Engineer: The target is an RNase H type-1 domain-containing protein from Brassica oleracea: MTLPSIPGRWCFTDGSWKENDIFSGQGWLSTLEGFDRPLGARNVRACLSPLHVEIEALLWAMECMKNLRQFQVTFATDCSQLVKMVSEPEEWPAFANYLEDIKTLREGFTRSEIIYVPRTQNSRADSLARSVRKQSSFVVHMDQDLPKWFTDQYEYVV

The starting minibinder is: MKKIKLKSKLKKSKPKSIGKGEKLTLSDLDPEVQKKIKEAIPDIDLNIILISQVLNPDQQVNQRMRFPEDGVVLIIRVINGEIIVEVEELEEN

Backbone model:
């Protein structure tokens, strides 16, 4: 399956969670033809569940895009449940604070689409999230370049 | 090349909950540091997130935010639990 033909800036997001790990990982990569392609990776103390880390990764990516003055963005996730939660927030009371934060952040964008993409089309964000989860200390990276500690074997395609 | 190095101690000196809504932004830096950043990037959003977790001496923070309209890069690093903020001119090709 190929990506939808939606023009403009994209931001691919992913979370990485493993039971009993000290850290959970969050990754994003943003693309726009002819423009900067920033990326981000950070770890946090392990979240309660995989779904928690997915929504936190999306939130962080949205905050980063806003901070970089990118107000027209298609956000992509391979978590279909997250897309459902955003569209039907009243059905998910356990995540109400997260979903309200998403709603508030979206008010700052002139265009913010949150769409599902297959996991095979989200490998770059996944690689960032997994690699940062495995770090031995707290890490926050945001730059055009991959971090020096990035050692994941996944193919990283620009 | 214009480079401004600033040092700011975080408001919080002890670890708290990590990753659950706790955020440290430019507005949490010393007012003098905020002023110098605004001189370089007049329309910068002071709610830009620096760190959403507790600072530790071993923490690795490397954030390079490019602001092409202002011609600068805002660089945020952490050394021994203290934030180092730099503003560099953005190189053009």
């Amino acid at each position: 399956m190929t990506l939808p033909s939606i023009p403009g800036r994209w931001c691919f997001t992913d979370g990485s969670w493993k039971e009993n790990d000290i850290f959970s990982g969050q990754g994003w990569l943003s693309t726009l033809e002819g423009f900067d392609r920033p990326l981000g990776a950070r770890n946090v103390r392990a979240c309660l569940s995989p779904l928690h880390v997915e929504i936190e990764a999306l939130l962080w990516a949205m905050e980063c895009m806003k901070n970089l003055r990118q107000f027209q963005v298609t956000f992509a996730t391979d978590c279909s449940q997250l897309v459902k939660m955003v569209s039907e927030p009243e059905e998910w009371p356990a995540f109400a604070n997260y979903l309200e934060d998403i709603k508030t952040l979206r008010e700052g964008f002139t265009r913010s689409e949150i769409i599902y993409v297959p996991r095979t089309q989200n490998s770059r964000a996944d690689s960032l999230a997994r690699s940062v989860r495995k770090q031995s200390s707290f890490v926050v990276h945001m730059d055009q370049d991959l971090p020096k500690w990035f050692t994941d074997q996944y193919e990283y395609v620009v | 090349m214009k480079k401004i190095k600033l040092k700011s101690k975080l408001k919080k000196s002890k670890p708290k909950s990590i990753g659950k809504g706790e955020k440290l932004t430019l507005s949490d830096l010393d007012p003098e540091v905020q002023k110098k950043i605004k001189e370089a990037i007049p329309d910068i959003d002071l709610n830009i997130i620096l760190i959403s977790q507790v600072l530790n001496p071993d923490q690795q923070v490397n954030q390079r935010m490019r602001f092409p309209e202002d011609g600068v890069v805002l660089i945020i690093r952490v050394i021994n639990g203290e934030i180092i903020v730099e503003v560099e001119e953005l190189e053009e090709n």

Every structure and binding outcome here is predicted, not measured.

In the first round, the binder changes Q to M at position 53 and R to E at position 64. Does that tend to improve or spoil binding?

Analyst: It spoils predicted binding badly, leaving no reliable pose. The binder's loop residue Q53 only grazes the target, but its strand residue R64 pairs backbones with the target's M142 and forms a salt bridge with D143. Glutamate would put like charges together, making it the likelier culprit, though this round cannot separate the mutations.

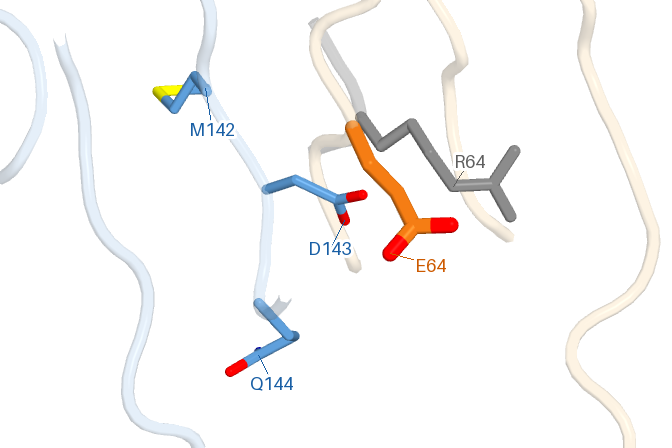
R to E at position 64, overlaid on the earlier pose near M142, D143 and Q144, with the old side chain gray, the new one orange and target residues blue. Only one of the repeated predictions is pictured each time, with dashes for its possible hydrogen bonds; the text counts only contacts that most of the models share.

Engineer: Does the variant with Q to E at position 53 lose affinity?

Analyst: No, predicted affinity is preserved. Glutamine brushes the target's N43, V44 and F138, while glutamate brushes only V44. Such light contact probably leaves room for a charge. The starting design stays.

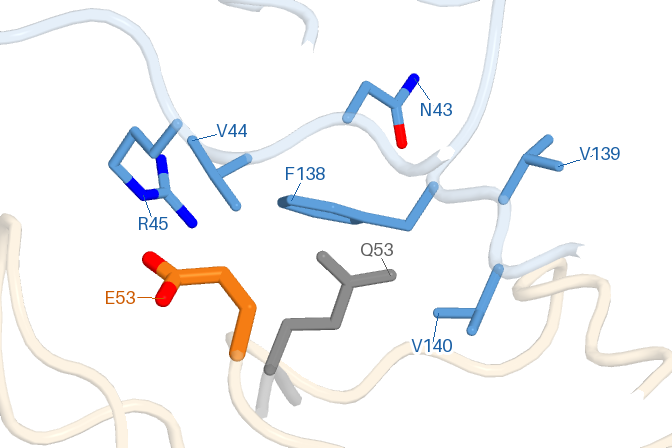
Q to E at position 53, near the target's N43, V44 and F138.

Engineer: Does Q to P at position 53 give stronger binding than the best design so far?

Analyst: No, modelled binding roughly matches it. Proline just grazes the target's R42, and the binder's S52 loses its hydrogen bond to that arginine. The loop seems to tolerate a more rigid residue without benefiting.

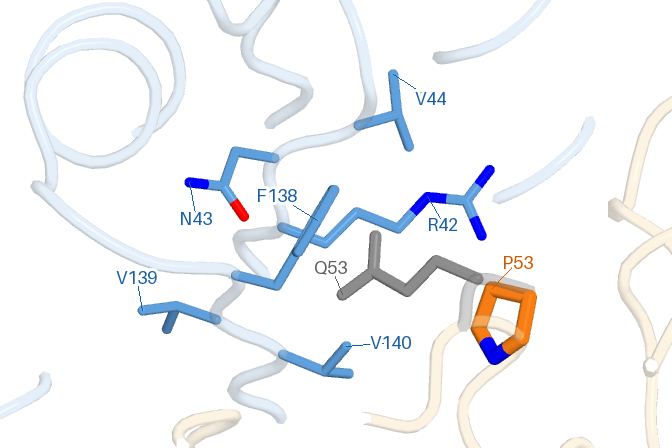
Q to P at position 53, near the target's R42, N43 and V44.

Engineer: Tell me whether R to L at position 66 affects binding.

Analyst: It seems to: predicted binding weakens, so arginine stays. Leucine still lies against the target's Q144 but cannot replace this strand residue's salt bridge with the target's D36. That probably explains the drop, although contacts also shift elsewhere.

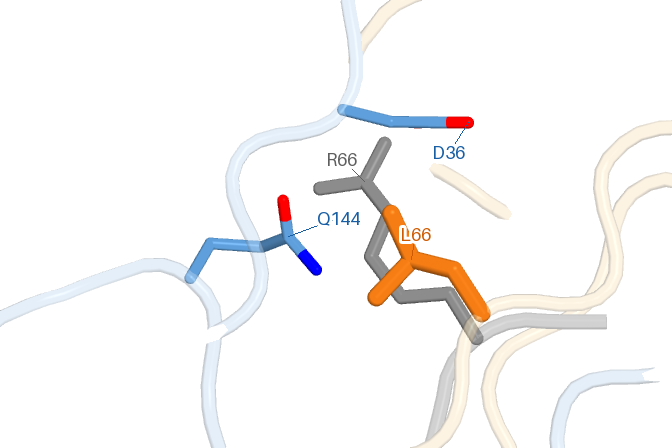
R to L at position 66, beside the target's D36 and Q144.

Engineer: Is I to E at position 44 likely to help or harm binding?

Analyst: It does severe harm in the prediction, which finds no convincing complex. The binder's I44 sits in a loop and hardly reaches the target's R69, so its contacts don't explain this. The hydrophobic side chain may support the binder's own shape.

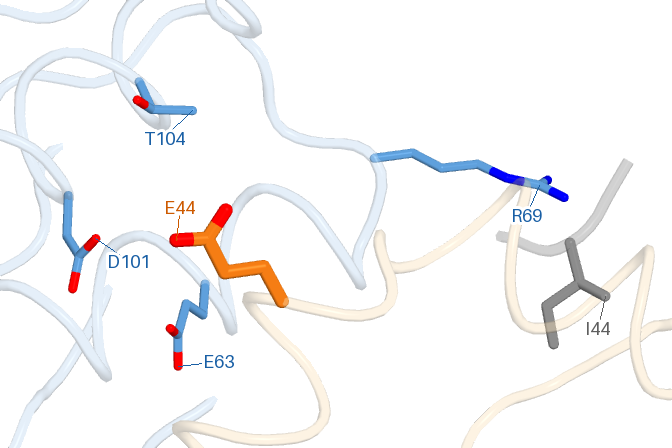
I to E at position 44, overlaid on the earlier pose near the target's E63 and R69.

Engineer: Is affinity lost with Q to Y at position 60?

Analyst: Yes, predicted affinity falls sharply, and the pose becomes uncertain. The binder's Q60 makes backbone hydrogen bonds with the target's F138 and V140 and rests against V139. A bulky ring may not fit where the chains pair so closely.

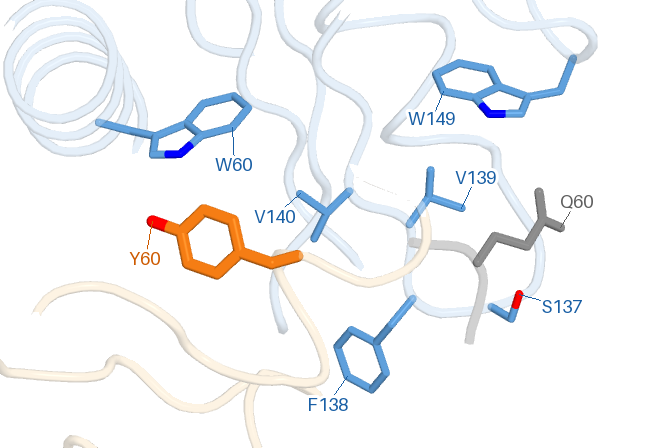
Q to Y at position 60, overlaid on the earlier pose near the target's F138, V139 and V140.

Engineer: Does K to Q at position 20 strengthen binding?

Analyst: No, computed binding is far weaker, with no trustworthy pose. This loop lysine has no lasting contact with the target, so the contacts offer no explanation.

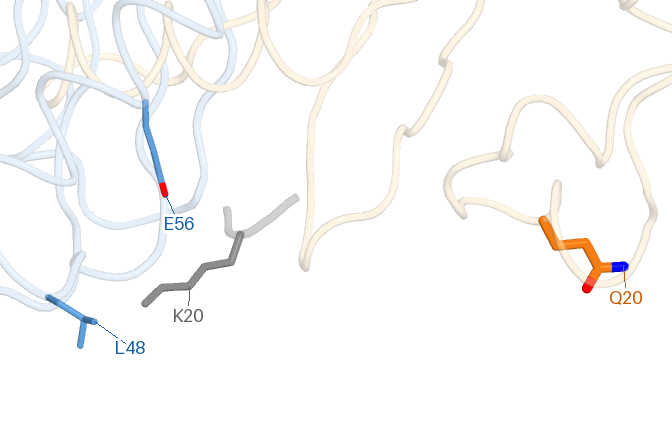
K to Q at position 20, overlaid on the earlier pose near the target's L48 and E56.

Engineer: Does D to E at position 45 have any effect?

Analyst: It appears to: predicted binding weakens greatly, and no dependable pose emerges. The binder's D45 forms a salt bridge from its loop to the target's K66. Glutamate keeps the charge, so its extra length may be the problem. The starting design is still the best design so far.

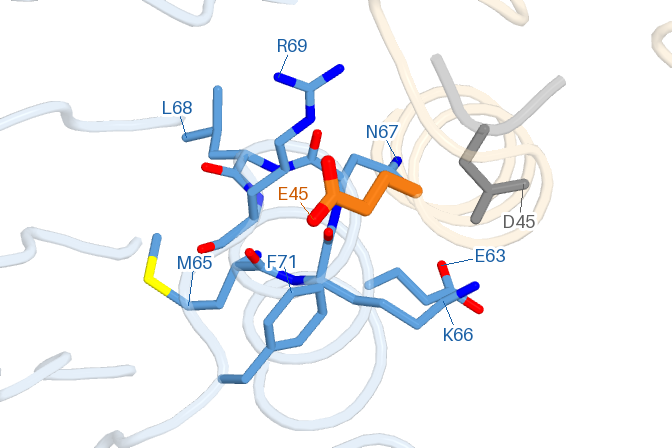
D to E at position 45, overlaid on the earlier pose near the target's K66 and N67.

Engineer: Do Q to I at position 60 and F to Y at position 67 together improve or spoil binding?

Analyst: They improve predicted binding, and both carry forward. The binder's I60 keeps the backbone bonds to the target's F138 and V140, though it loses contact with V139. Its Y67 lies against the target's R69 as phenylalanine does, and adds a hydrogen bond to the backbone of the target's N67. Isoleucine suits strands and tyrosine supplies a hydroxyl, so either could be responsible.

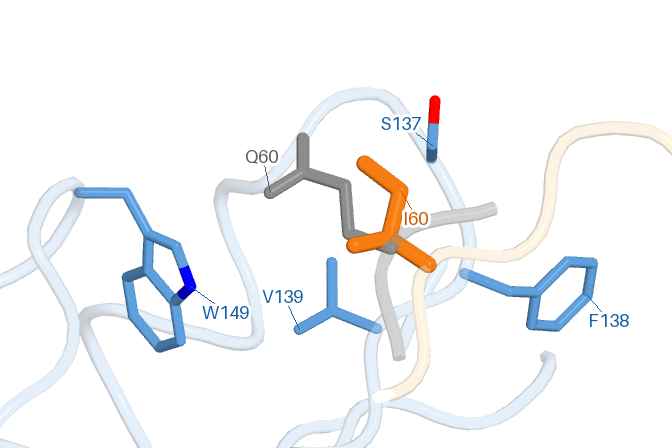
Q to I at position 60, beside the target's S137, F138 and V139.

Engineer: Does S to A at position 52 cost affinity?

Analyst: No, modelled affinity holds. Removing the hydroxyl removes this loop's hydrogen bond to the target's R42, while nearby binder residues gain contacts with the target's N67 and F138. The bond looks dispensable, but with no gain, serine stays.

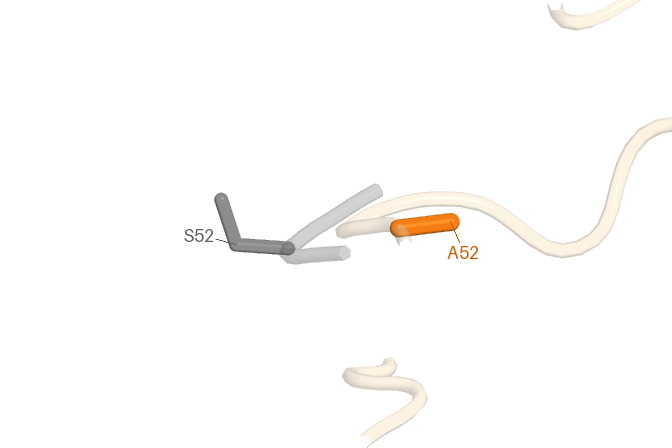
S to A at position 52, with the old binder overlaid on the new pose and no target residue close enough to draw.

Engineer: Do Q to I at position 53 and D to E at position 70 beat the best design so far?

Analyst: No, predicted binding is about level, and neither is kept. By now the binder's Q53 hydrogen bonds to the backbone of the target's N43 and touches V44 and F138; isoleucine gives all that up. In the loop after the strand, E70 preserves aspartate's salt bridge with the target's R69, suggesting that either length can reach.

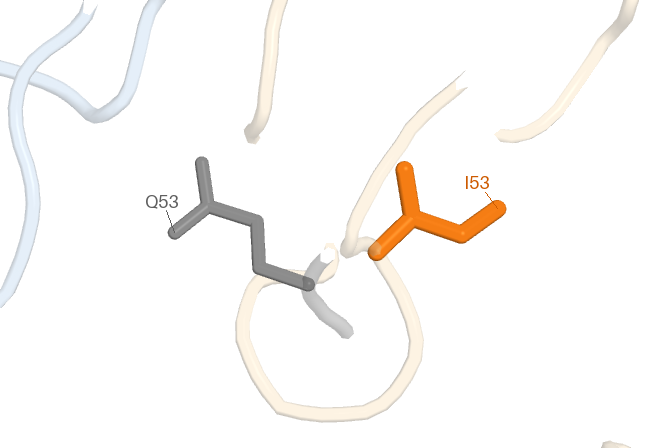
Q to I at position 53, with the old binder overlaid on the new pose and no target residue close enough to draw.

Engineer: Tell me whether S to G at position 52 with I to L at position 60 changes binding.

Analyst: It doesn't appear to in the prediction, so neither carries forward. Glycine loses the bond to the target's R42 and only skims V140. Leucine keeps the backbone pairing with the target's F138 and V140 and adds contact with V139. Position 60 seems to accept medium-sized side chains more readily than tyrosine's ring.

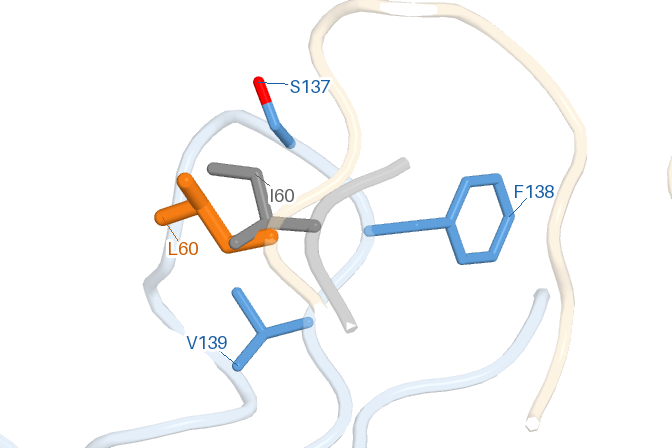
I to L at position 60, beside the target's S137, F138 and V139.

Engineer: Does I to S at position 48 tend to help or hurt?

Analyst: It helps predicted binding and becomes the best design so far. Isoleucine in this loop simply leans on the target's helix residue N67, whereas serine hydrogen bonds to it through both backbone and side chain. The binder's I49 also settles against that asparagine, while its S52 lets go of the target's R42. A small polar residue plausibly suits the amide better.

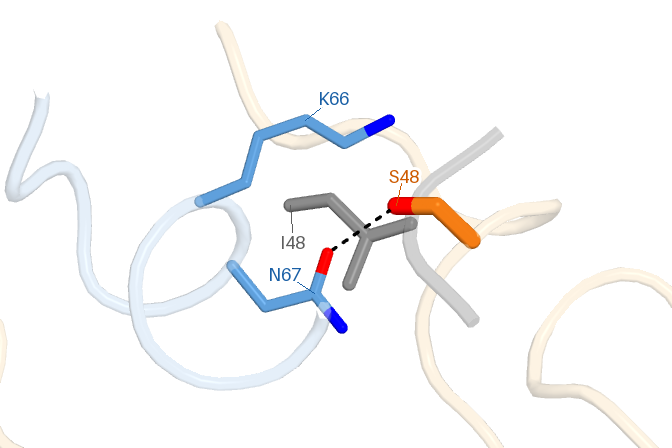
I to S at position 48, beside the target's K66 and N67.

Engineer: Does the variant with I to V at position 18 lose affinity?

Analyst: No, expected affinity is about the same. This loop isoleucine touches the target's V44, R45 and F138 in the starting design, but no longer makes steady contact. Neither does the shorter valine, which is not kept.

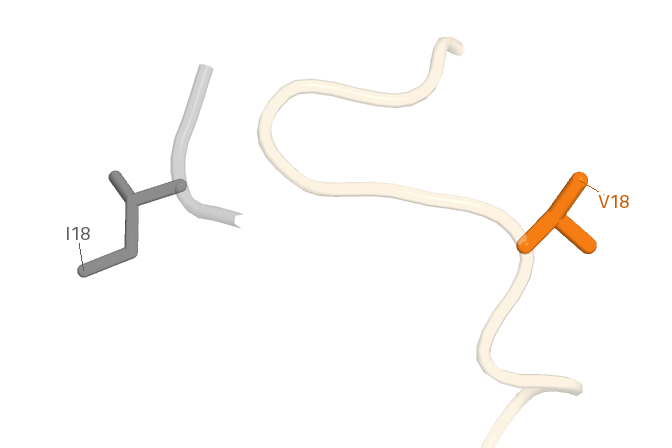
I to V at position 18, with the old binder overlaid on the new pose and no target residue close enough to draw.

Engineer: Does I to L at position 18 bring stronger binding?

Analyst: No, computed binding matches the best design so far. Leucine also finds no steady partner on the target, so branching probably matters little here.

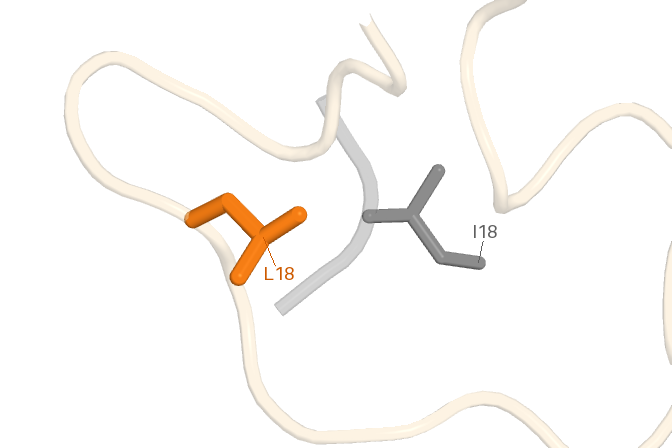
I to L at position 18, with the old binder overlaid on the new pose and no target residue close enough to draw.

Engineer: Does S to N at position 48 affect binding?

Analyst: Not noticeably in the prediction, and serine stays. Asparagine keeps the backbone hydrogen bond to the target's N67 but loses the side-chain one, so that bond seems unnecessary. Yet isoleucine makes the backbone bond in the rounds changing position 52, without a gain. Being compact and polar may matter more than either bond alone.

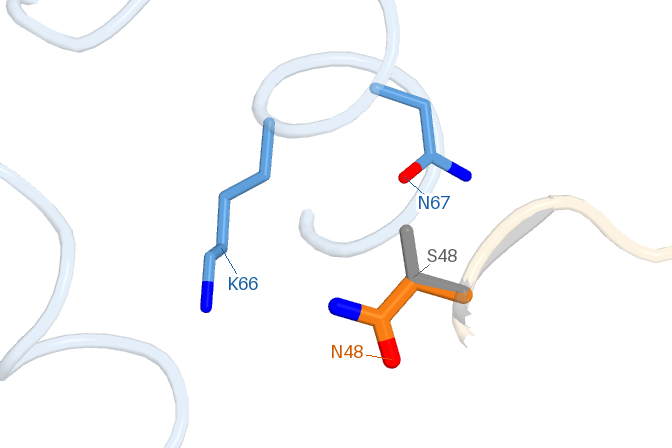
S to N at position 48, beside the target's K66 and N67.

Engineer: Is V to T at position 54 likely to improve or spoil binding?

Analyst: It is predicted to improve it, and carries forward. Valine has no steady target contact, while threonine sits against the target's F138. The binder's Q53 also gains a hydrogen bond to the target's R42, and its M65 meets the target's N67. The two side chains are similar in size, so the hydroxyl may help by repositioning the loop.

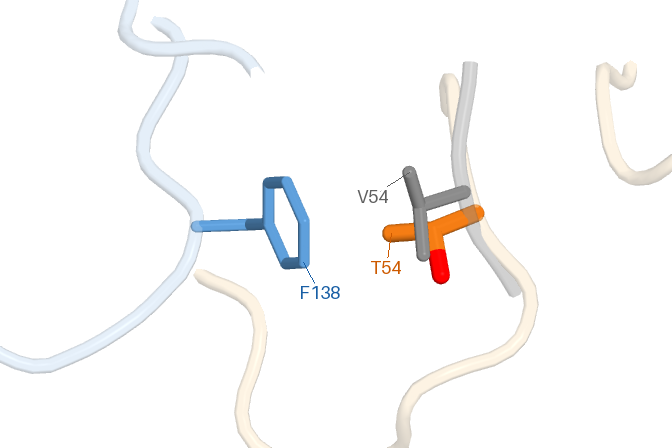
V to T at position 54, beside the target's F138.

Engineer: Is affinity lost with N to L at position 62?

Analyst: No, modelled affinity is preserved, though without a gain asparagine stays. Both residues bond to the target's V140 and M142 backbone to backbone, which probably explains the tolerance. Elsewhere, the binder's P42 loses its bond to the target's R69, and its M65 leaves the target's N67.

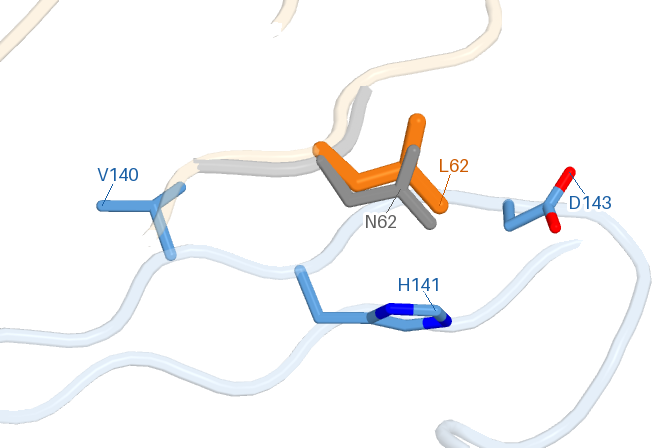
N to L at position 62, near the target's V140, H141 and D143.

Engineer: Which design is best overall?

Analyst: The one with I to S at position 48, V to T at position 54, Q to I at position 60 and F to Y at position 67. Its predicted binding is far better than the starting design's, and its interface is modelled with confidence.

Its sequence is: MKKIKLKSKLKKSKPKSIGKGEKLTLSDLDPEVQKKIKEAIPDIDLNSILISQTLNPDQIVNQRMRYPEDGVVLIIRVINGEIIVEVEELEEN

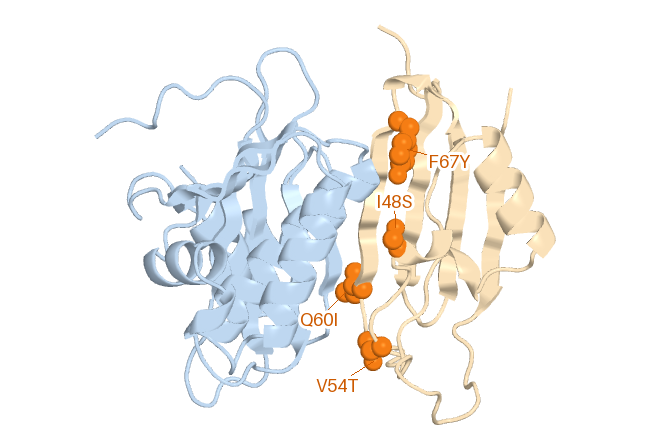
The final complex, with the target pale blue, the binder pale orange and side chains that differ from the start as orange spheres.

Engineer: What does this target want from a binder?

Analyst: The predictions favor a binder strand whose positions 60, 62 and 64 pair backbones with the target's F138, V140 and M142. Position 60 suits a medium aliphatic residue, and 62 accepts asparagine or leucine. The binder's V61, Q63 and M65 cover the target's V140, M142 and L68.

They also favor matched charges: arginines at binder positions 64 and 66 for the target's D143 and D36, and an acid at 70 for its R69. Around the target's N67, the preferred design places a compact polar residue at 48 and tyrosine at 67, while threonine at 54 meets the target's F138. Binder positions 18, 52 and 53 look comparatively forgiving.

They argue against tyrosine at 60, leucine at 66 and probably an acid at 64. Glutamate at 44 or 45 and glutamine at 20 are also best avoided, since even conservative or peripheral mutations can undo the predicted complex.